# Editing a minibinder against a DUF3489 protein

The target is a DUF3489 domain-containing protein from Alphaproteobacteria.

Target sequence: MSRLHLSEPETKSKMVTKQQTLIDMLKRQQGATLDEIVEATGWQKHTARGAMSGALKKRLGHLISSEKEERGRVYRIEEA

Starting minibinder sequence: SELESFFASDAATEKMVKKMPPEVAEMMKAAMDADDDEEAKAAIAKVAKKKKMKNALEAYKKAKKIAEKQPTPESIKWMLDMMEKVLQ

Computed backbone of the complex, before any changes:
């Protein structure tokens, strides 16, 4: 397994998608801001928002929460 | 190719916004920089008031039909959902 190009979730094949990168970031205890998600995935803001709103909710049944914190609005996957 | 991941593409979103009725395209562009759903809805509402609510609603209904006829990026679906909450 190659781990040479990222300091966080690695990407080496079609099996590791930007969707999985997003899910991994949202499952962290600290969550992720939209800016952090954009930087990690390469998406624009609206693309990341769409992924969180549609695909994650509808496909995976995850409840995504957000809270305003000092570093910005932080998104997290809640265990539902 | 298979749809193992959700349909997320900045280029596909931009192309599809160009196909939308003008009122919808303006509402979508207004929502694009929002950090959350509440900001997106507020931005959409401002545009909808400027365009007159019934014109915005009529255009939204046309946009929904356009989206239903083709594979639609998740960003477009999200912006249409935000419009639905403002207009209906």
């Amino acid at each position: 397994m190659s781990r040479l190009h990222l300091s966080e979730p690695e990407t080496k094949s079609k099996m590791v998608t930007k969707q999985q990168t997003l899910i991994d970031m949202l499952k962290r205890q600290q969550g992720a801001t939209l800016d952090e998600i954009v930087e990690a995935t390469g998406w624009q803001k609206h693309t990341a928002r769409g992924a969180m709103s549609g695909a994650l909710k509808k496909r995976l049944g995850h409840l995504i929460s957000s809270e305003k914190e000092e570093r910005g609005r932080v998104y997290r996957i809640e265990e539902a | 190719s298979e749809l193992e991941s959700f349909f997320a593409s900045d280029a596909a979103t931009e192309k599809m916004v160009k196909k939308m009725p003008p009122e919808v395209a303006e509402m979508m562009k207004a929502a694009m920089d929002a950090d959350d759903d509440e900001e997106a809805k507020a931005a959409i509402a401002k545009v909808a008031k400027k365009k007159k609510m019934k014109n915005a609603l009529e255009a939204y209904k046309k946009a929904k039909k356009i989206a239903e006829k083709q594979p639609t990026p998740e960003s477009i679906k999200w912006m249409l959902d935000m419009m639905e909450k403002v207009l209906q």

Every structure and binding outcome described here comes from prediction, and none has been measured.

## Helix 6 and the residues facing target His46

The first variant changes binder Glu74 to Thr, in helix 6, and predicted binding is about the same. Glutamate lies against target Gly50 and Ala55, while the shorter threonine keeps only Gly50. Binder Asp36 also loses its packing against target Arg73. These losses appear tolerable, but the starting design remains the parent sequence, meaning the best so far and the basis for the next edit.

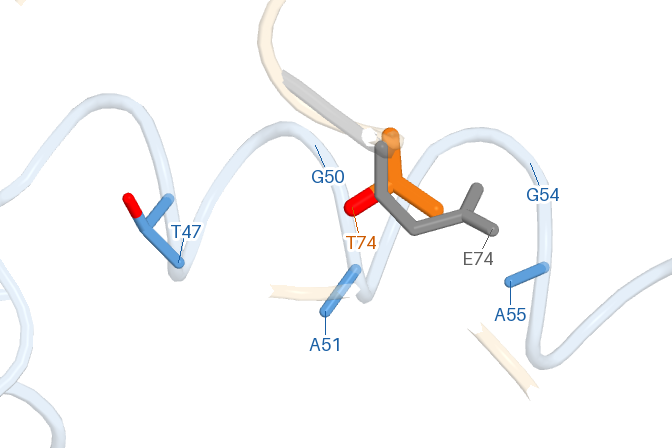
Binder Glu74 (gray) to Thr (orange), with target residues including Gly50 and Ala55 in blue. Dashes in these pictures mark polar contacts in a single prediction; some don't hold up in repeat predictions, and the text doesn't count them.

Further along helix 6, Asp81 to Gln performs on a par with the parent sequence in silico. Aspartate only grazes target Lys58, whereas glutamine hydrogen-bonds to target Ser53. Binder Ala8 adds a backbone hydrogen bond to target Trp43, and binder Glu74 meets target Gly54. The extra contacts bring no clear benefit, and the edit is dropped.

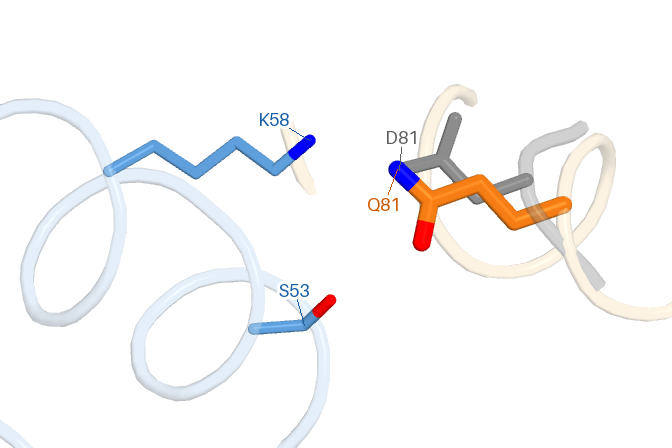
Asp81 to Gln, beside target Ser53 and Lys58.

Thr13 to Val, in binder helix 2, is predicted to weaken binding. Both side chains rest against target His46, but a methyl now replaces the hydroxyl. In helix 1, Ala8 loses target Trp43, while Phe7 picks up target Trp43 and Ala51, and Phe6 reaches target Arg59. Either the lost polarity or this rearrangement could be responsible; Thr13 stays.

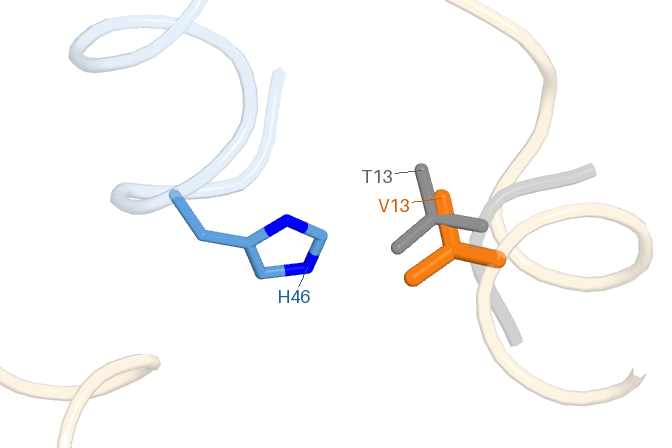
Thr13 to Val, next to target His46.

With Ser75 to Asn, in helix 6, the binder is far less likely to bind, by the model. Serine sits against target His46, and the variant cannot be placed reliably on the target. A plausible reading is that the larger amide does not fit where the two chains approach so closely. Serine is retained.

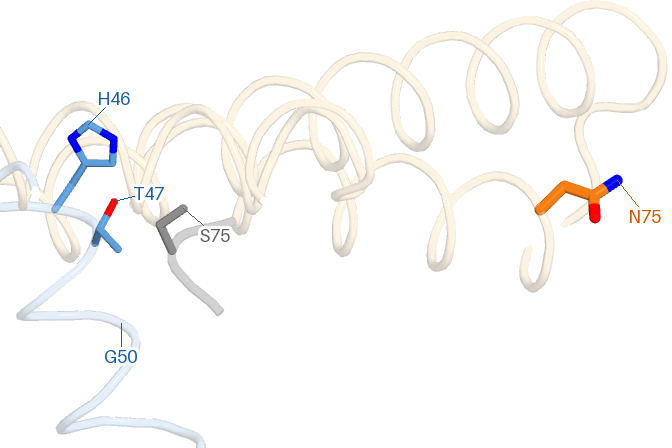
Ser75 to Asn, overlaid on the earlier pose with target His46, Thr47 and Gly50.

## Helix 4, its preceding loop and the contacts around target Thr47

Val47 to Glu, in binder helix 4, underperforms badly in silico and is discarded. Valine has no consistent contact with the target, yet the variant loses a well-defined binding mode. Interface contacts do not explain this. Putting a charge in place of a hydrophobic side chain may disturb the binder's own fold.

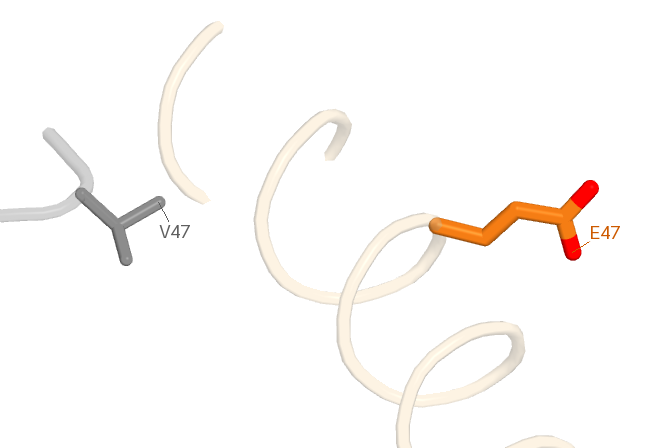
Binder Val47 to Glu, overlaid on the earlier pose, with no target residue near enough to show.

In helix 1, Ala8 to Phe is predicted to strengthen binding. Alanine touches only target Trp43, while the phenyl ring also reaches target Thr47 and Ala51. An indole and two methyl-bearing side chains offer a largely nonpolar surface, and covering more of it probably accounts for the gain. This variant becomes the parent sequence.

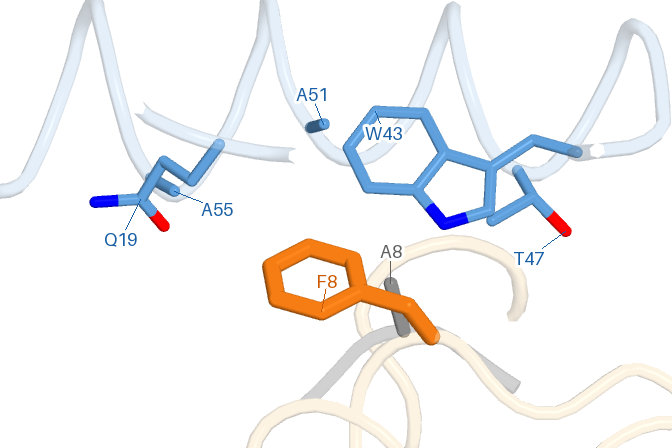
Ala8 to Phe, among target residues including Trp43, Thr47 and Ala51.

Changing binder Asp36 to Leu, in the loop before helix 4, is predicted to impair binding severely. Aspartate lies against target Arg73 and forms a salt bridge with it. Leucine has a similar branched shape but no charge, and the model finds no dependable placement for this variant. That points to the carboxylate as the useful feature, and Asp36 stays.

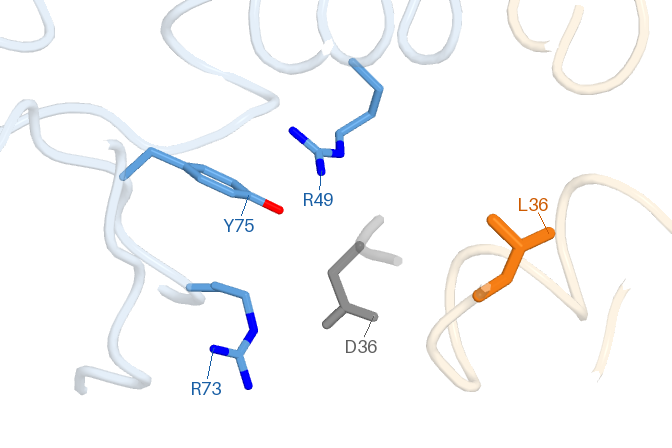
Asp36 to Leu, superimposed on the earlier pose near target Arg49, Arg73 and Tyr75.

Binder Ser75 to Ala leaves predicted binding essentially unchanged and is not adopted. In the current parent sequence, serine both touches target His46 and hydrogen-bonds to it; alanine keeps just the packing. Taken with the asparagine result, this suggests that small size matters more here than the hydroxyl.

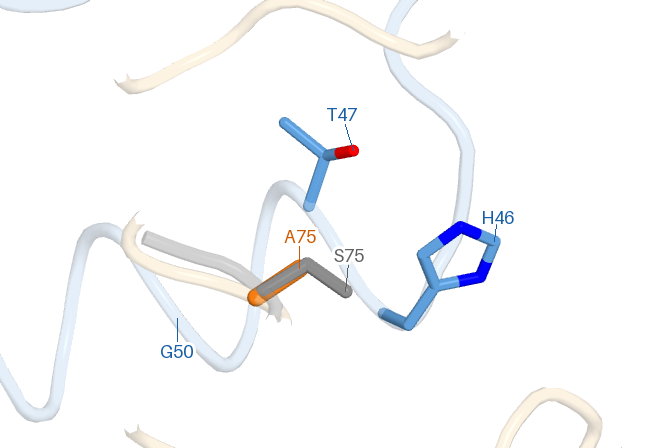
Ser75 to Ala, with target His46, Thr47 and Gly50.

At the start of helix 4, Asp37 to Tyr makes binding much less likely, by the model. Aspartate forms a salt bridge with target Arg49, and with tyrosine the binder's position becomes uncertain. Lost charge and added bulk are both possible causes, which this variant alone cannot separate. The parent sequence is unchanged.

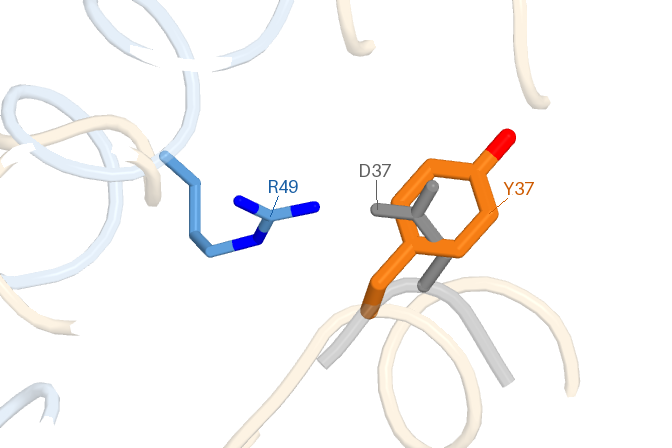
Asp37 to Tyr, overlaid on the earlier pose beside target Arg49.

Asp37 to Thr, at the same binder position, also underperforms by a wide margin in silico and is set aside. Threonine is polar and close to aspartate in size, but it cannot form the salt bridge to target Arg49, and again no reliable complex emerges. Missing charge now looks a better explanation than bulk.

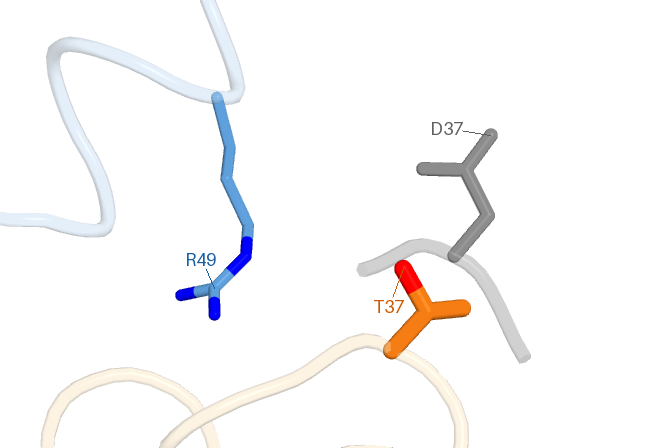
Asp37 to Thr, with target Arg49.

The next edit, binder Phe8 to Pro, is predicted to weaken binding sharply. The ring's contacts with target Trp43, Thr47 and Ala51 disappear, and proline makes no lasting contact in their place. Proline also lacks the backbone NH used in helical hydrogen bonding, so distortion of helix 1 may add to the cost. Phe8 is kept.

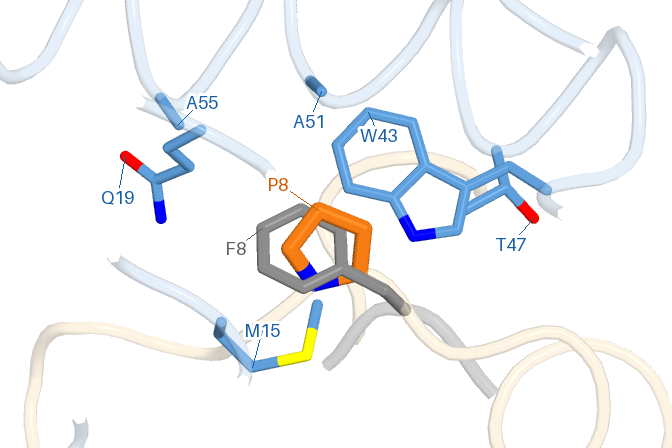
Phe8 to Pro, facing target residues including Trp43, Thr47 and Ala51.

Back in the binder loop, Asp36 to Tyr greatly underperforms the parent sequence in silico and is rejected. The salt bridge to target Arg73 is no longer possible, and the model cannot settle on a bound arrangement. Aromatic rings can stack against arginine, but here tyrosine seems no more able than leucine to stand in for the charge.

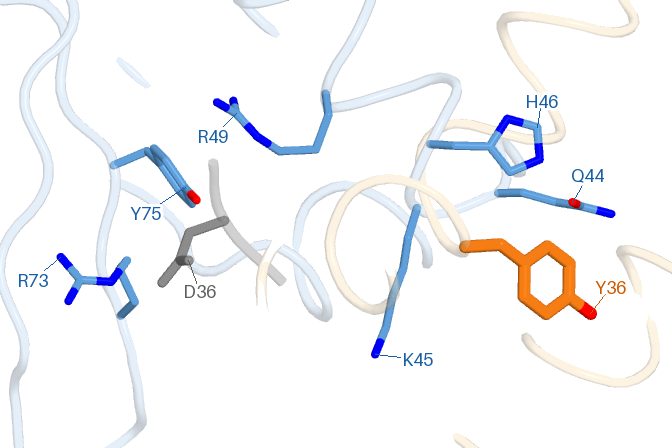
Asp36 to Tyr, superimposed on the earlier pose with target residues including Lys45, Arg49 and Arg73.

## Helix 6 opposite target Lys58 and Arg59

Binder Glu74 to Gln is predicted to impair binding. In this parent sequence, glutamate touches target Gly50 and forms a salt bridge with target Arg59. Glutamine keeps Gly50 and adds target Ala55 but loses the bridge, and the one between binder Asp81 and target Lys58 goes too. Threonine may have been tolerated earlier because the starting design showed neither bridge. Glu74 stays.

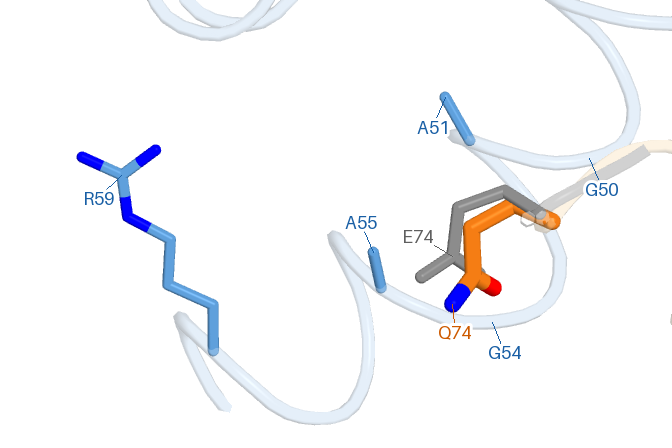
Glu74 to Gln, near target residues including Gly50, Ala55 and Arg59.

Lengthening binder Asp81 to Glu gives a variant that outperforms the parent sequence in silico. The salt bridge to target Lys58 survives, and the extra methylene lets the side chain hydrogen-bond to target Ser53. Glutamine reached that serine in the starting design without clear benefit, so the combination of reach and charge is probably what helps. Glu81 is carried forward with Phe8.

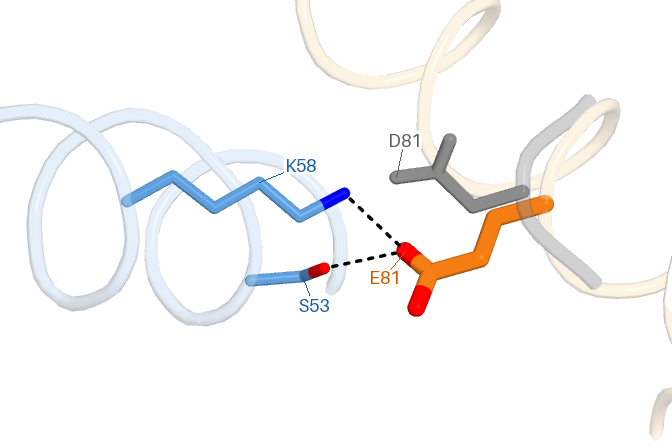
Asp81 to Glu, with target Ser53 and Lys58.

Lys77 to Pro, also in binder helix 6, is predicted to improve binding. Lysine holds a positive charge close to target Arg59, while proline has no persistent target contact. Binder Glu74 gains packing against target Ala55 and a hydrogen bond to its backbone. In exchange, binder Phe8 and Trp78 lose contact with target Ala55 and Ser53 respectively, and binder Asp10 loses its hydrogen bond to target Thr47.

Relief of charge repulsion is a likely explanation, though an effect of proline on the backbone cannot be excluded. The position is early in the helix, where proline is usually easier to accommodate. Pro77 joins the parent sequence.

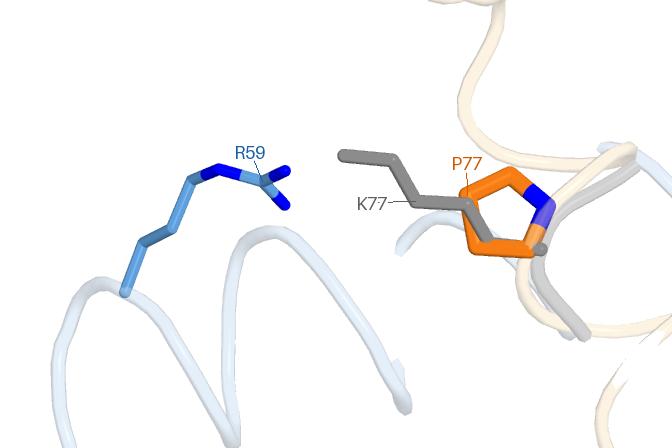
Lys77 to Pro, opposite target Arg59.

## The starts of helices 1 and 4

Near the binder's N-terminus, Glu2 to Asp makes little difference to predicted binding. Neither acid holds a consistent contact with the target, so shortening the side chain has no evident interaction to disturb. The edit is not kept.

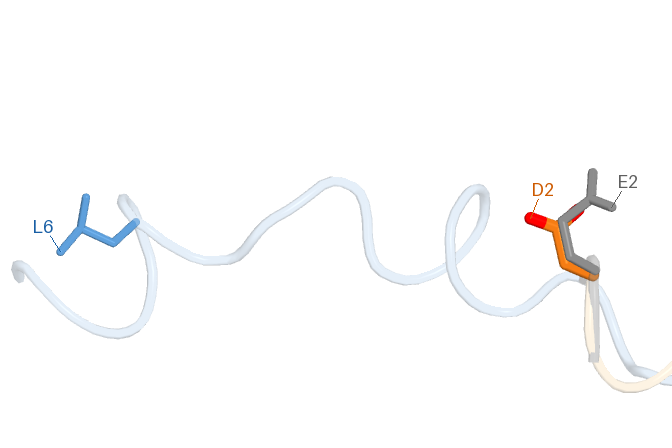
Glu2 to Asp, with target Leu6.

With Glu2 to Gln, the binder is about as likely to bind as before, by the model. Unlike glutamate, glutamine leans against target Lys18 and hydrogen-bonds to target Thr21. Binder Phe8 also gains target Gln19, and binder Met32 forms a backbone-to-backbone hydrogen bond with target His46. These additions yield no clear advantage, so the parent sequence stands.

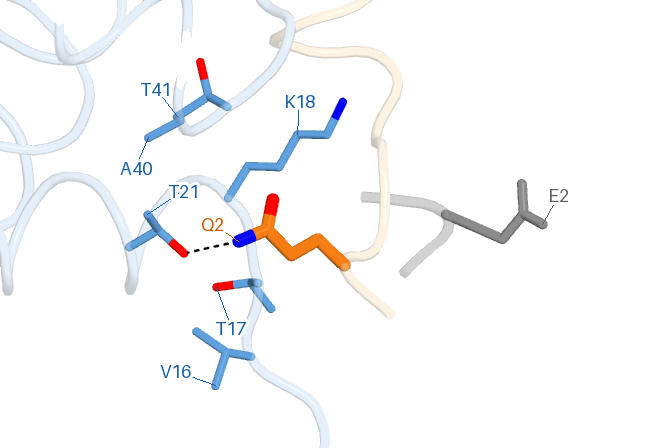
Glu2 to Gln, with the earlier binder overlaid on the new pose near target Lys18 and Thr21.

Binder Asp37 to Lys is predicted to weaken binding drastically. The acidic partner of target Arg49 becomes a positive charge that would be expected to repel it, and the bound position can no longer be assigned with confidence. As with tyrosine and threonine, the simplest inference is that this site needs its negative charge. Aspartate remains.

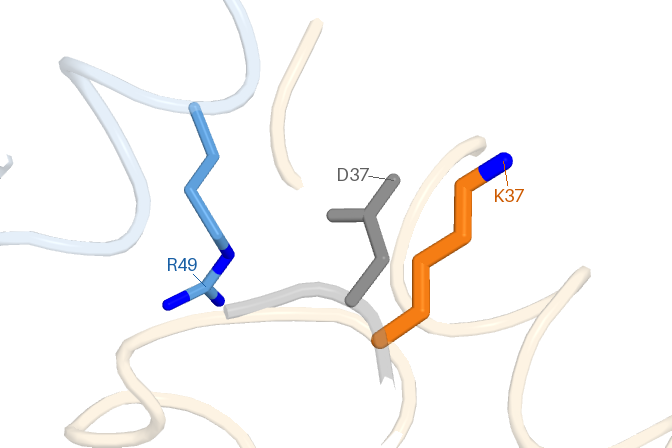
Asp37 to Lys, beside target Arg49.

Changing binder Glu2 to Leu roughly matches the parent sequence in silico and is not carried forward. Neither residue engages the target in a sustained way. With acidic, amide and hydrophobic side chains all faring alike, this position appears to contribute little.

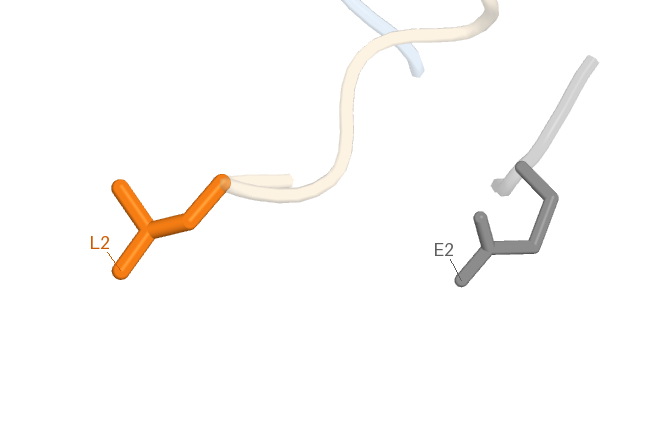
Glu2 to Leu, with the earlier binder overlaid on the new pose and no target residue close enough to show.

## The interface as a whole

The best design overall combines Ala8 to Phe, Asp81 to Glu and Lys77 to Pro. It far outperforms the starting design in silico, and its interface is predicted with confidence.

Final sequence: SELESFFFSDAATEKMVKKMPPEVAEMMKAAMDADDDEEAKAAIAKVAKKKKMKNALEAYKKAKKIAEKQPTPESIPWMLEMMEKVLQ

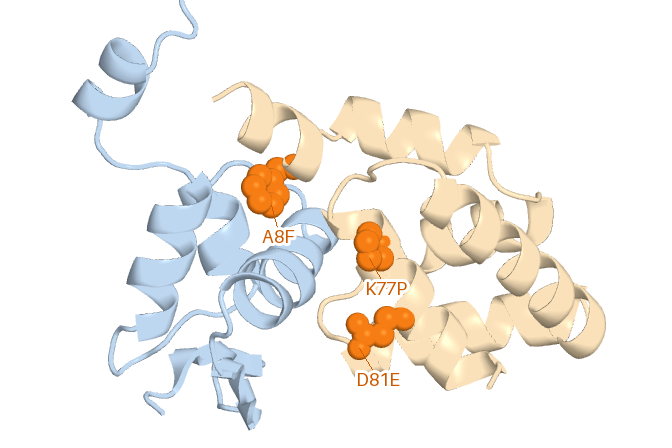
The final complex, with the target pale blue, the binder pale orange and the side chains changed from the start as orange spheres.

Against this target, the predictions favor acidic binder residues placed opposite its basic side chains. Asp36 pairs with target Arg73 and Asp37 with target Arg49, and every replacement tried at either position, none of them acidic, carries a large predicted cost. On helix 6, glutamates at 74 and 81 suit target Arg59 and Lys58 respectively. Between them, uncharged Pro77 is favored over lysine.

For packing, the predictions favor a large nonpolar side chain at binder position 8, where phenylalanine covers target Trp43, Thr47 and Ala51. Target His46 is surrounded by binder Thr13, Met32, Ser75 and Trp78. Threonine is preferred to valine at 13, and position 75 appears to need something as small as serine or alanine. Met32 and Trp78 are never varied, so their importance is untested, as is that of binder Glu4, Asp10 and Asp35, which meet target Lys18, Gln44 and Lys45 respectively.

In the binder, the predictions argue against removing the acids at 36 and 37, enlarging residue 75, putting proline at 8 or placing a positive charge near target Arg59. Val47 is also best left hydrophobic, even though it makes no steady contact with the target.